# Reshaping a nanobody against a Microbacteriaceae HMA domain

The target was an HMA domain-containing protein from Microbacteriaceae. All structures and binding effects described here came from computation and remain predictions, however plausible they look.

Target sequence: MDQQQRPDLGLSPRSAPIPDGASTQEVLVTGMTCGHCVASVTEELSELAEVQQVAVDLRVGGASRVTITTSAPVGDDRIRSAIEEAGYAVAGSAGA

Starting nanobody: QVQLQESGGGLVQPGGSLRLSCAASGSTSSILRMGWYRQAPGKQREQVATINRRGTIAYADSVKGRFTISRDNAKNTVYLQMNSLKPEDTAVYYCNALTMATVYELEPSWGQGTQVTVSS

The predicted pose of the binder on its target:
Amino acid sequence: MDQQQRPDLGLSPRSAPIPDGASTQEVLVTGMTCGHCVASVTEELSELAEVQQVAVDLRVGGASRVTITTSAPVGDDRIRSAIEEAGYAVAGSAGA
Amino acid sequence: QVQLQESGGGLVQPGGSLRLSCAASGSTSSILRMGWYRQAPGKQREQVATINRRGTIAYADSVKGRFTISRDNAKNTVYLQMNSLKPEDTAVYYCNALTMATVYELEPSWGQGTQVTVSS
């Protein structure tokens, strides 16, 4: 192993880079109350092969914001199913 | 934190085979999914094959039937057996791991890439 050195061979992937063509979606999720709940949701989302990043802004007593970055578009039904498998629900507009 | 070390790339003639390996080290219990992505010059990086903790496998359509991903859990290593290689498989192949960085965040870790060139 060397020192493969090349200082600027450019693309240093140490930062968690998002592939080109990636898609970011936000969904609102109800029913999460703690870190264990959040971990269940993120684990189920990881079953989707396209998922590359997930971030959860937990709001106990309301709708938490889940931001999902995928390498290719993923249908809303697949994301909703993963969240329901974890035991929670995707919030829509009430009566939209 | 997870580090990924790839190996096995090289030059091969059309119709040939190569086997890539990716060994994971560090906080490997945080890994939920591992796999391979590739990027040809001027193109977007694309998924090639992934395998999750349950053993569920997904392949890109362009490689189905020709590539096989497998995993050795004792070594925290995934392999990509690439058969019937074509010039359009030429790319840098990156190992990827999706990890639980915190309970609130999943993040990717990437290897440095290994070049695969299919040329007569």

Numbering runs sequentially along each chain rather than following an antibody scheme.

The nanobody lay across a helix and a neighboring strand of the target. In CDR3, Tyr104 and Leu106 paired backbone to backbone with target Val56 and Val54. CDR1 met the end of the helix, while Arg54 in CDR2 formed salt bridges with target Glu44 and Glu47. Framework and CDR3 side chains surrounded target Gln52.

Each candidate was made from, and compared with, the best design so far, called the template.

## 1. L32F and L98A

Leu32 in CDR1 and Leu98 in CDR3 both rested on target Ser46, and Leu98 also reached target Gln52. The candidate ranked far worse and yielded no reliable pose. Phenylalanine may have crowded the helix, or alanine may have left a cavity.

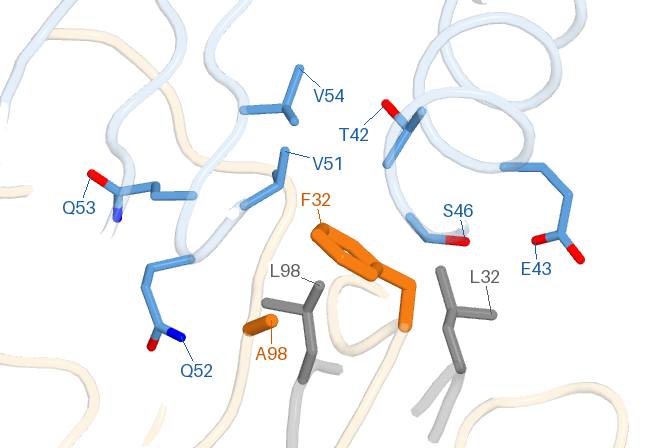
L32F and L98A near target Ser46 and Gln52, with old side chains gray, new ones orange and target residues blue. Here and below, any dashes link polar atoms that lie close in one sampled model; the text follows the consensus of the predictions, so the two can differ.

## 2. R53Y and L106H

Arg53 in CDR2 had no lasting contact, whereas Leu106 lay against target Thr42, Ser46 and Val54. These replacements were predicted to impair binding severely, and the complex could not be modelled with confidence. Polar histidine plausibly suited the space between helix and strand poorly, though its effect was not isolated.

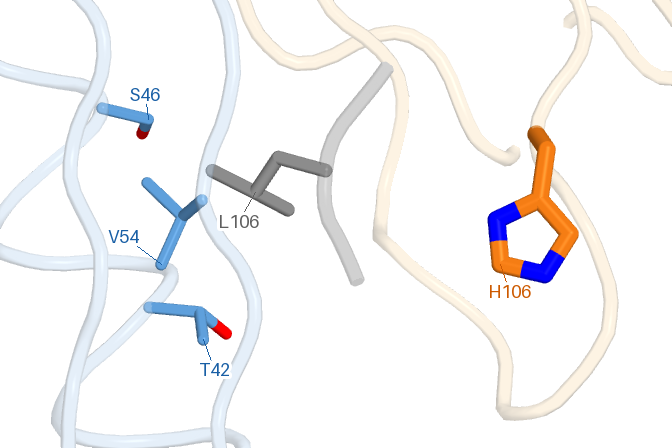
L106H, overlaid on the earlier design's pose, with target Thr42, Ser46 and Val54.

## 3. R53S and P108N

Arg53 was again replaced, along with CDR3's Pro108, which touched target Ala16 and Gln52. The candidate was predicted to bind much worse. Its placement was uncertain, so no contacts could explain the result.

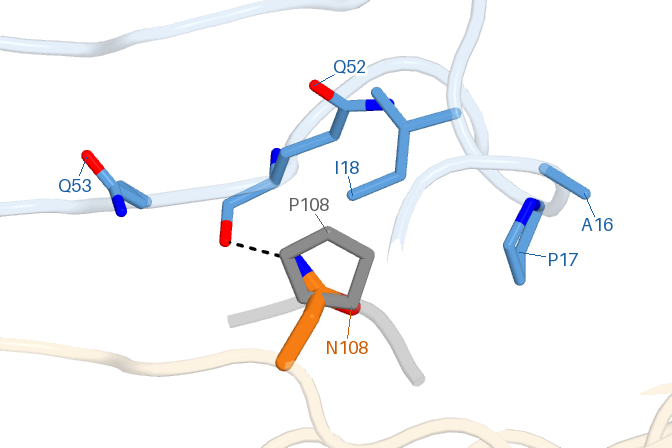
P108N beside target Ala16 and Gln52.

## 4. L98Q and V103I

Leu98 covered target Ser46 and Gln52, and Val103 in CDR3 touched target Ala39. The pair was expected to reduce affinity sharply, and no convincing pose emerged. Since V103I was chemically modest, suspicion fell on the polar amide introduced at a packing position.

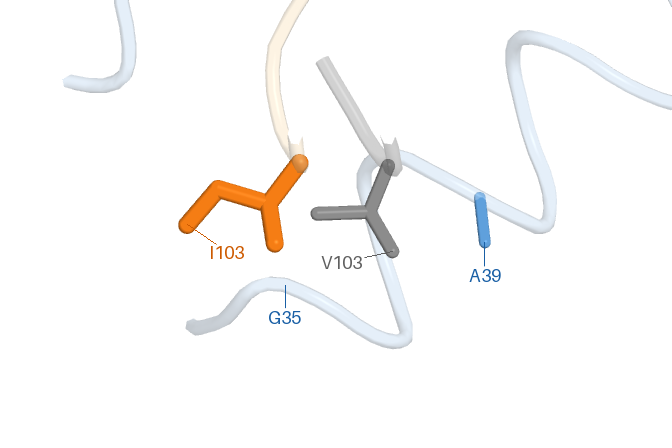
V103I near target Gly35 and Ala39.

## 5. E105R and P108S

Glu105 in CDR3 only grazed target Val54 and Ala55, while Pro108 leaned on target Ala16 and Gln52. This candidate was predicted to bind far better and became the template.

Arg105 remained marginal, but Ser108 hydrogen-bonded to both the backbone and the side chain of target Gln52, including a backbone-to-backbone bond. Framework Arg45 also gained contact with target Pro19. Serine offers a backbone NH and a small hydroxyl, both absent from proline, and probably extended the pairing along the strand. The accompanying charge reversal may also have contributed.

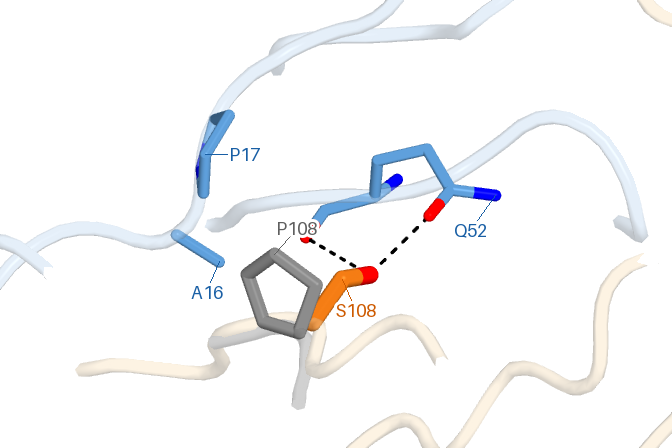
P108S with target Ala16, Pro17 and Gln52.

## 6. L98M and Y104S

Leu98 sat on target Ser46 and Gln52, and Tyr104 covered target Val38 and Leu58. The candidate ranked far below the template, without a dependable pose. Serine could in principle keep the backbone bond to target Val56, but could hardly cover that hydrophobic patch. Methionine may have fitted poorly too.

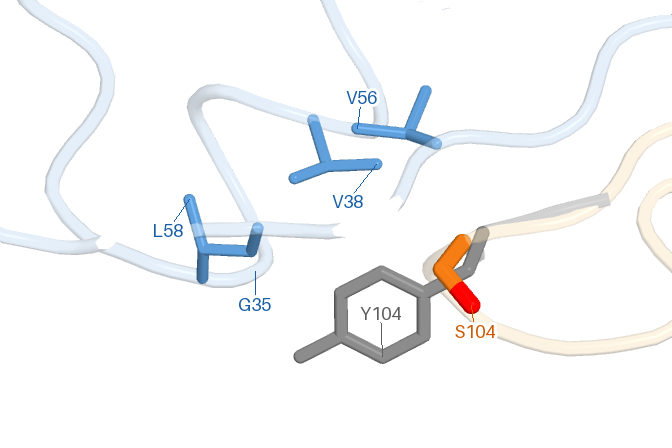
Y104S near target Val38, Val56 and Leu58.

## 7. N96S and S108F

Asn96 and Ser108, both in CDR3, hydrogen-bonded to target Gln52. Replacing them was expected to reduce affinity greatly.

Ser96 made no consistent contact, and Phe108 merely lay against the glutamine. The framework lost contacts with target Ala49 and Pro19. Binder Arg54 and Met100 gained packing on the helix, but this apparently could not offset the missing hydrogen bonds.

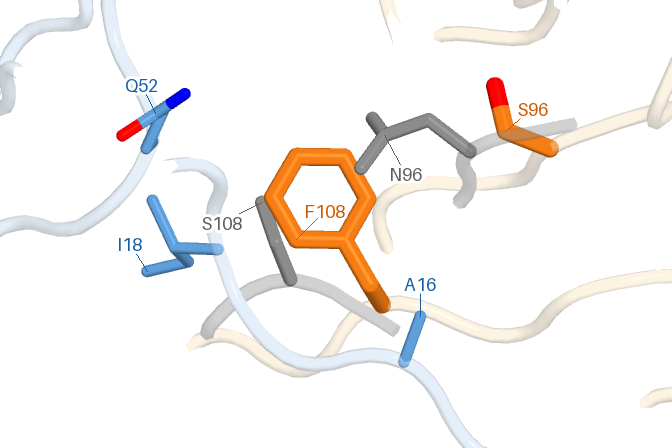
N96S and S108F around target Gln52.

## 8. R33I and R105Y

Arg33 in CDR1 hydrogen-bonded to the backbone of target Ser46, Leu48 and Val51 and rested on Ala49. Arg105 just brushed the strand. Predicted binding was far worse, and no pose was trustworthy. Arginine suits the exposed carbonyls at a helix end, and isoleucine's inability to donate to them was the likelier cause.

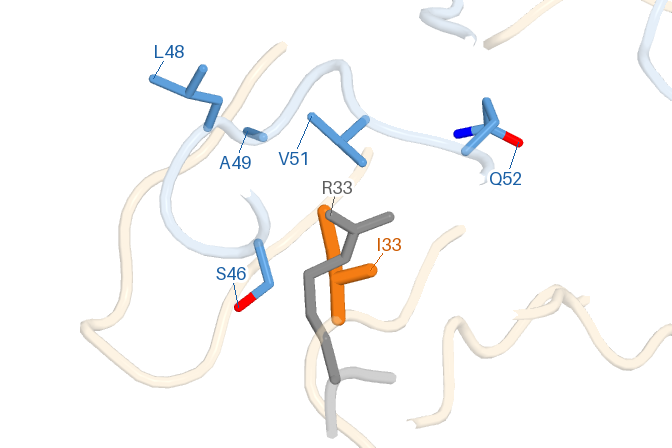
R33I near target Ser46, Leu48 and Val51.

## 9. R105H and S108N

Arg105 skimmed target Val54 and Ala55, while Ser108 engaged target Gln52. This pair was predicted to impair binding heavily.

His105 settled against target Ala55. Asn108 kept a bond to the backbone of Gln52 but lost serine's other bonds. Binder Asn96 also let go of Gln52, and Trp110 left target Pro19. Polarity alone seemed insufficient at position 108, where a larger side chain may have disturbed its neighbors.

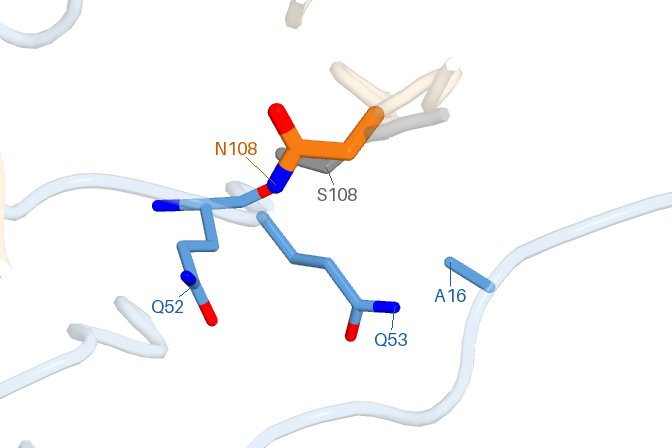
S108N with target Ala16, Gln52 and Gln53.

## 10. R33F and N52K

Arg33 bound the backbone at the helix end, and binder Asn52 in CDR2 hydrogen-bonded to target Glu47. The candidate ranked much worse and could not be placed reliably. Although lysine could complement the glutamate, phenylalanine could not reproduce arginine's hydrogen bonds, which probably mattered more.

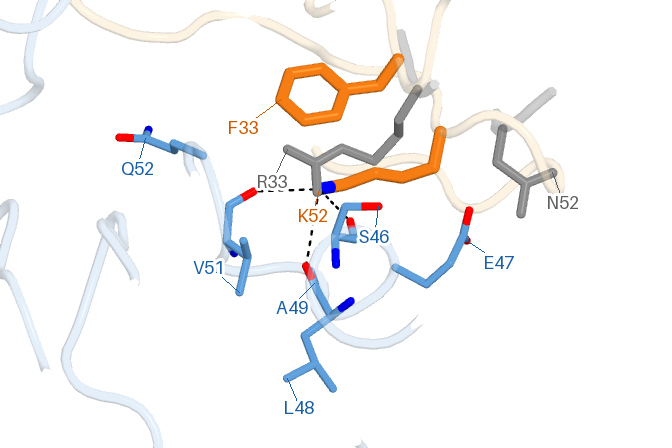
R33F and N52K near target Ser46, Glu47, Leu48 and Val51.

## 11. R33L and V103P

Arg33 capped the helix, whose other end Val103 lightly touched around target Gly35 and Val38. A large reduction in affinity was expected, again with no credible pose. Leucine was another side chain unable to hydrogen-bond, and proline might also have distorted CDR3 just before its strand pairing.

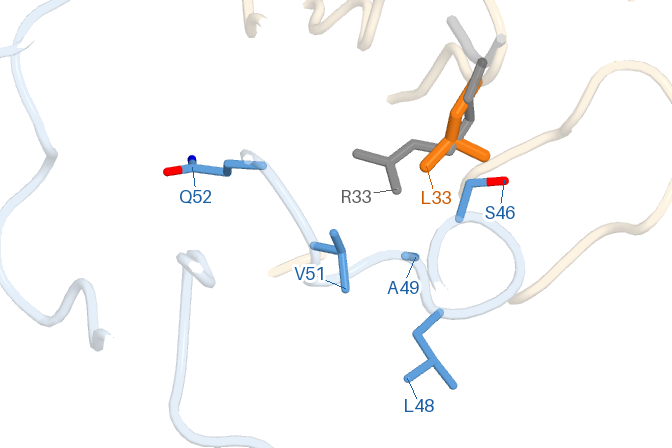
R33L beside target Ser46, Leu48, Ala49 and Val51.

## 12. A58T and M100R

Binder Ala58 in CDR2 had no stable contact, and Met100 in CDR3 scarcely reached target Thr42. These replacements were expected to enhance affinity, and both were carried into the new template.

Thr58 only brushed target Ala49, whereas Arg100 lay on target Ala39 and hydrogen-bonded to Thr42. A long chain with a polar tip seemed suited to this helix face, with acidic target Glu43 nearby, although neither replacement was tested alone.

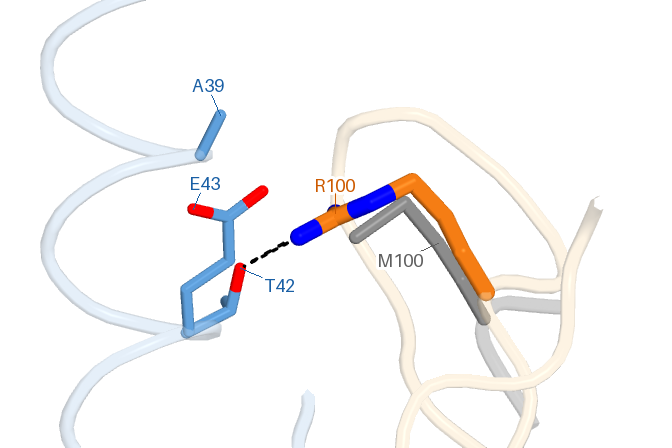
M100R with target Ala39, Thr42 and Glu43.

## 13. R100Y and R105E

Arg100 contacted target Ala39 and Thr42, and Arg105 by now rested on target Ala55. The candidate ranked worse.

Tyr100 hydrogen-bonded to target Thr42 and Glu43 but left Ala39. Glu105 still touched Ala55, and binder Arg54 regained its salt bridge to target Glu44. The contacts did not readily explain the decline, but losing positive charge against an acidic target might have.

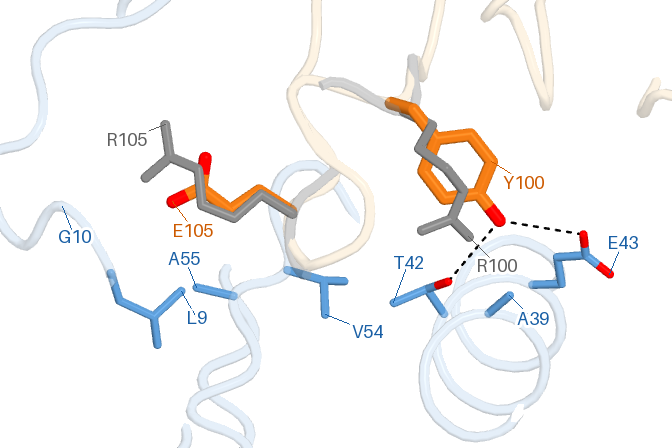
R100Y and R105E near target Ala39, Thr42, Glu43 and Ala55.

## 14. L32V and L106F

Leu32 touched target Ser46, while Leu106 packed against target Thr42 and Val54. This candidate was predicted to bind worse.

Val32 hardly reached Ser46. Phe106 kept the backbone pairing and spread onto target Glu43 and Ser46. Binder Arg100 gained a salt bridge to Glu43, and Arg33 a bond to the backbone of target Ala49. Weaker packing at position 32 or strain from the ring may have outweighed these additions.

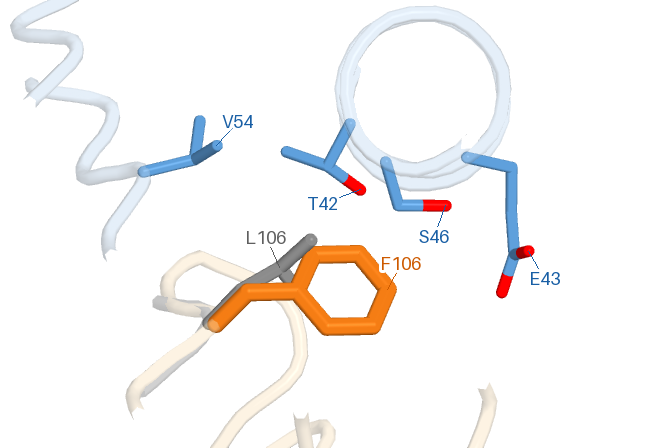
L106F with target Thr42, Glu43, Ser46 and Val54.

## 15. L32S and V103L

Leu32 sat on target Ser46, and Val103 on target Gly35 and Val38. The replacements were predicted to impair binding.

Ser32 made only a glancing contact, Leu103 kept Gly35 but lost Val38, and binder Arg100 slipped off target Ala39. Looser packing along the helix was the likely reason.

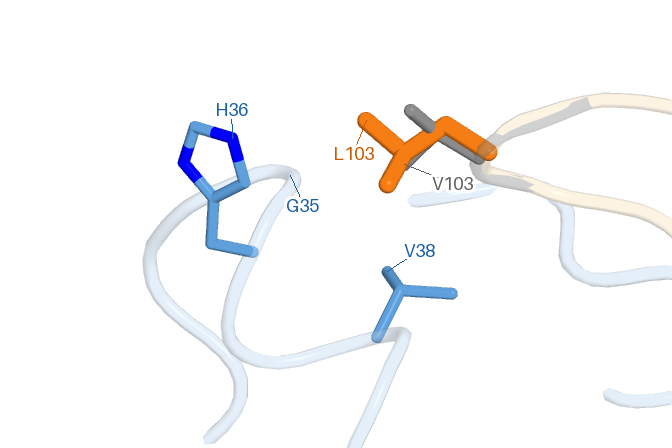
V103L near target Gly35, His36 and Val38.

## 16. R33P and S108R

Arg33 held the backbone at the helix end, and Ser108 held target Gln52. The candidate ranked far worse.

Pro33 simply rested on target Ser46, and Leu32 picked up target Glu43. Arg108 kept the backbone pairing with Gln52 and bonded to the backbone of target Val51, but neither it nor Asn96 hydrogen-bonded to the glutamine side chain. Both polar anchors appeared compromised.

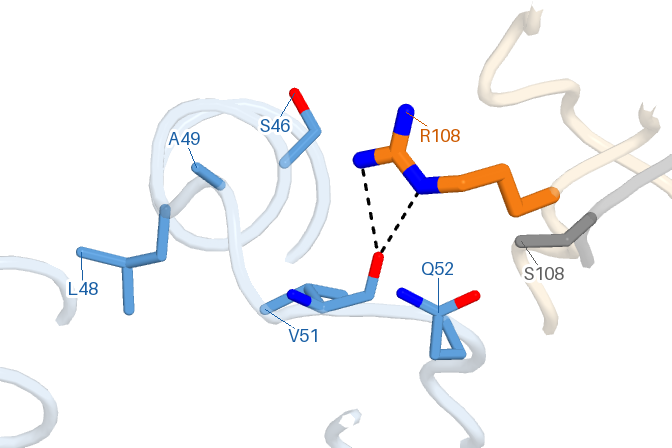
S108R near target Leu48, Val51 and Gln52.

## The final design

Candidate 12 was the best overall, carrying A58T, M100R, E105R and P108S. It ranked far better than the start, and its interface was predicted with confidence.

Final sequence: QVQLQESGGGLVQPGGSLRLSCAASGSTSSILRMGWYRQAPGKQREQVATINRRGTITYADSVKGRFTISRDNAKNTVYLQMNSLKPEDTAVYYCNALTRATVYRLESSWGQGTQVTVSS

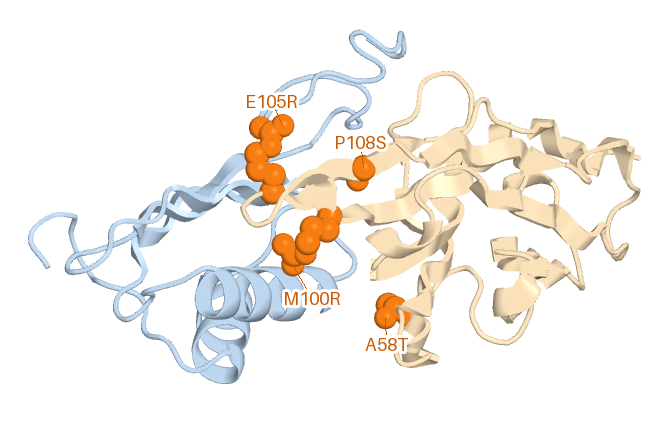
The final complex, with the target pale blue, the binder pale orange and side chains that differ from the start as orange spheres.

## What this target wants from a binder

Because replacements always came in pairs, preferences at single positions remain inferences. The predictions favored a CDR3 paired with the target strand through the backbones of residues 104, 106 and 108. They also favored polar anchors at the helix end and the strand: Arg33 donating to the target backbone, and a small Ser108 joining Asn96 and Tyr37 around target Gln52.

Elsewhere, the preferred binder had leucines at 32, 98 and 106 against the helix, compact Val103, and aromatic Tyr104 over target Val38 and Leu58. Arginines at 54, 100 and 105 appeared to suit this acidic target.

The predictions argued against nonpolar residues at 33, larger ones at 108, and shortened or polar substitutes at the packing positions. Extra contacts elsewhere did not reliably make up for such changes.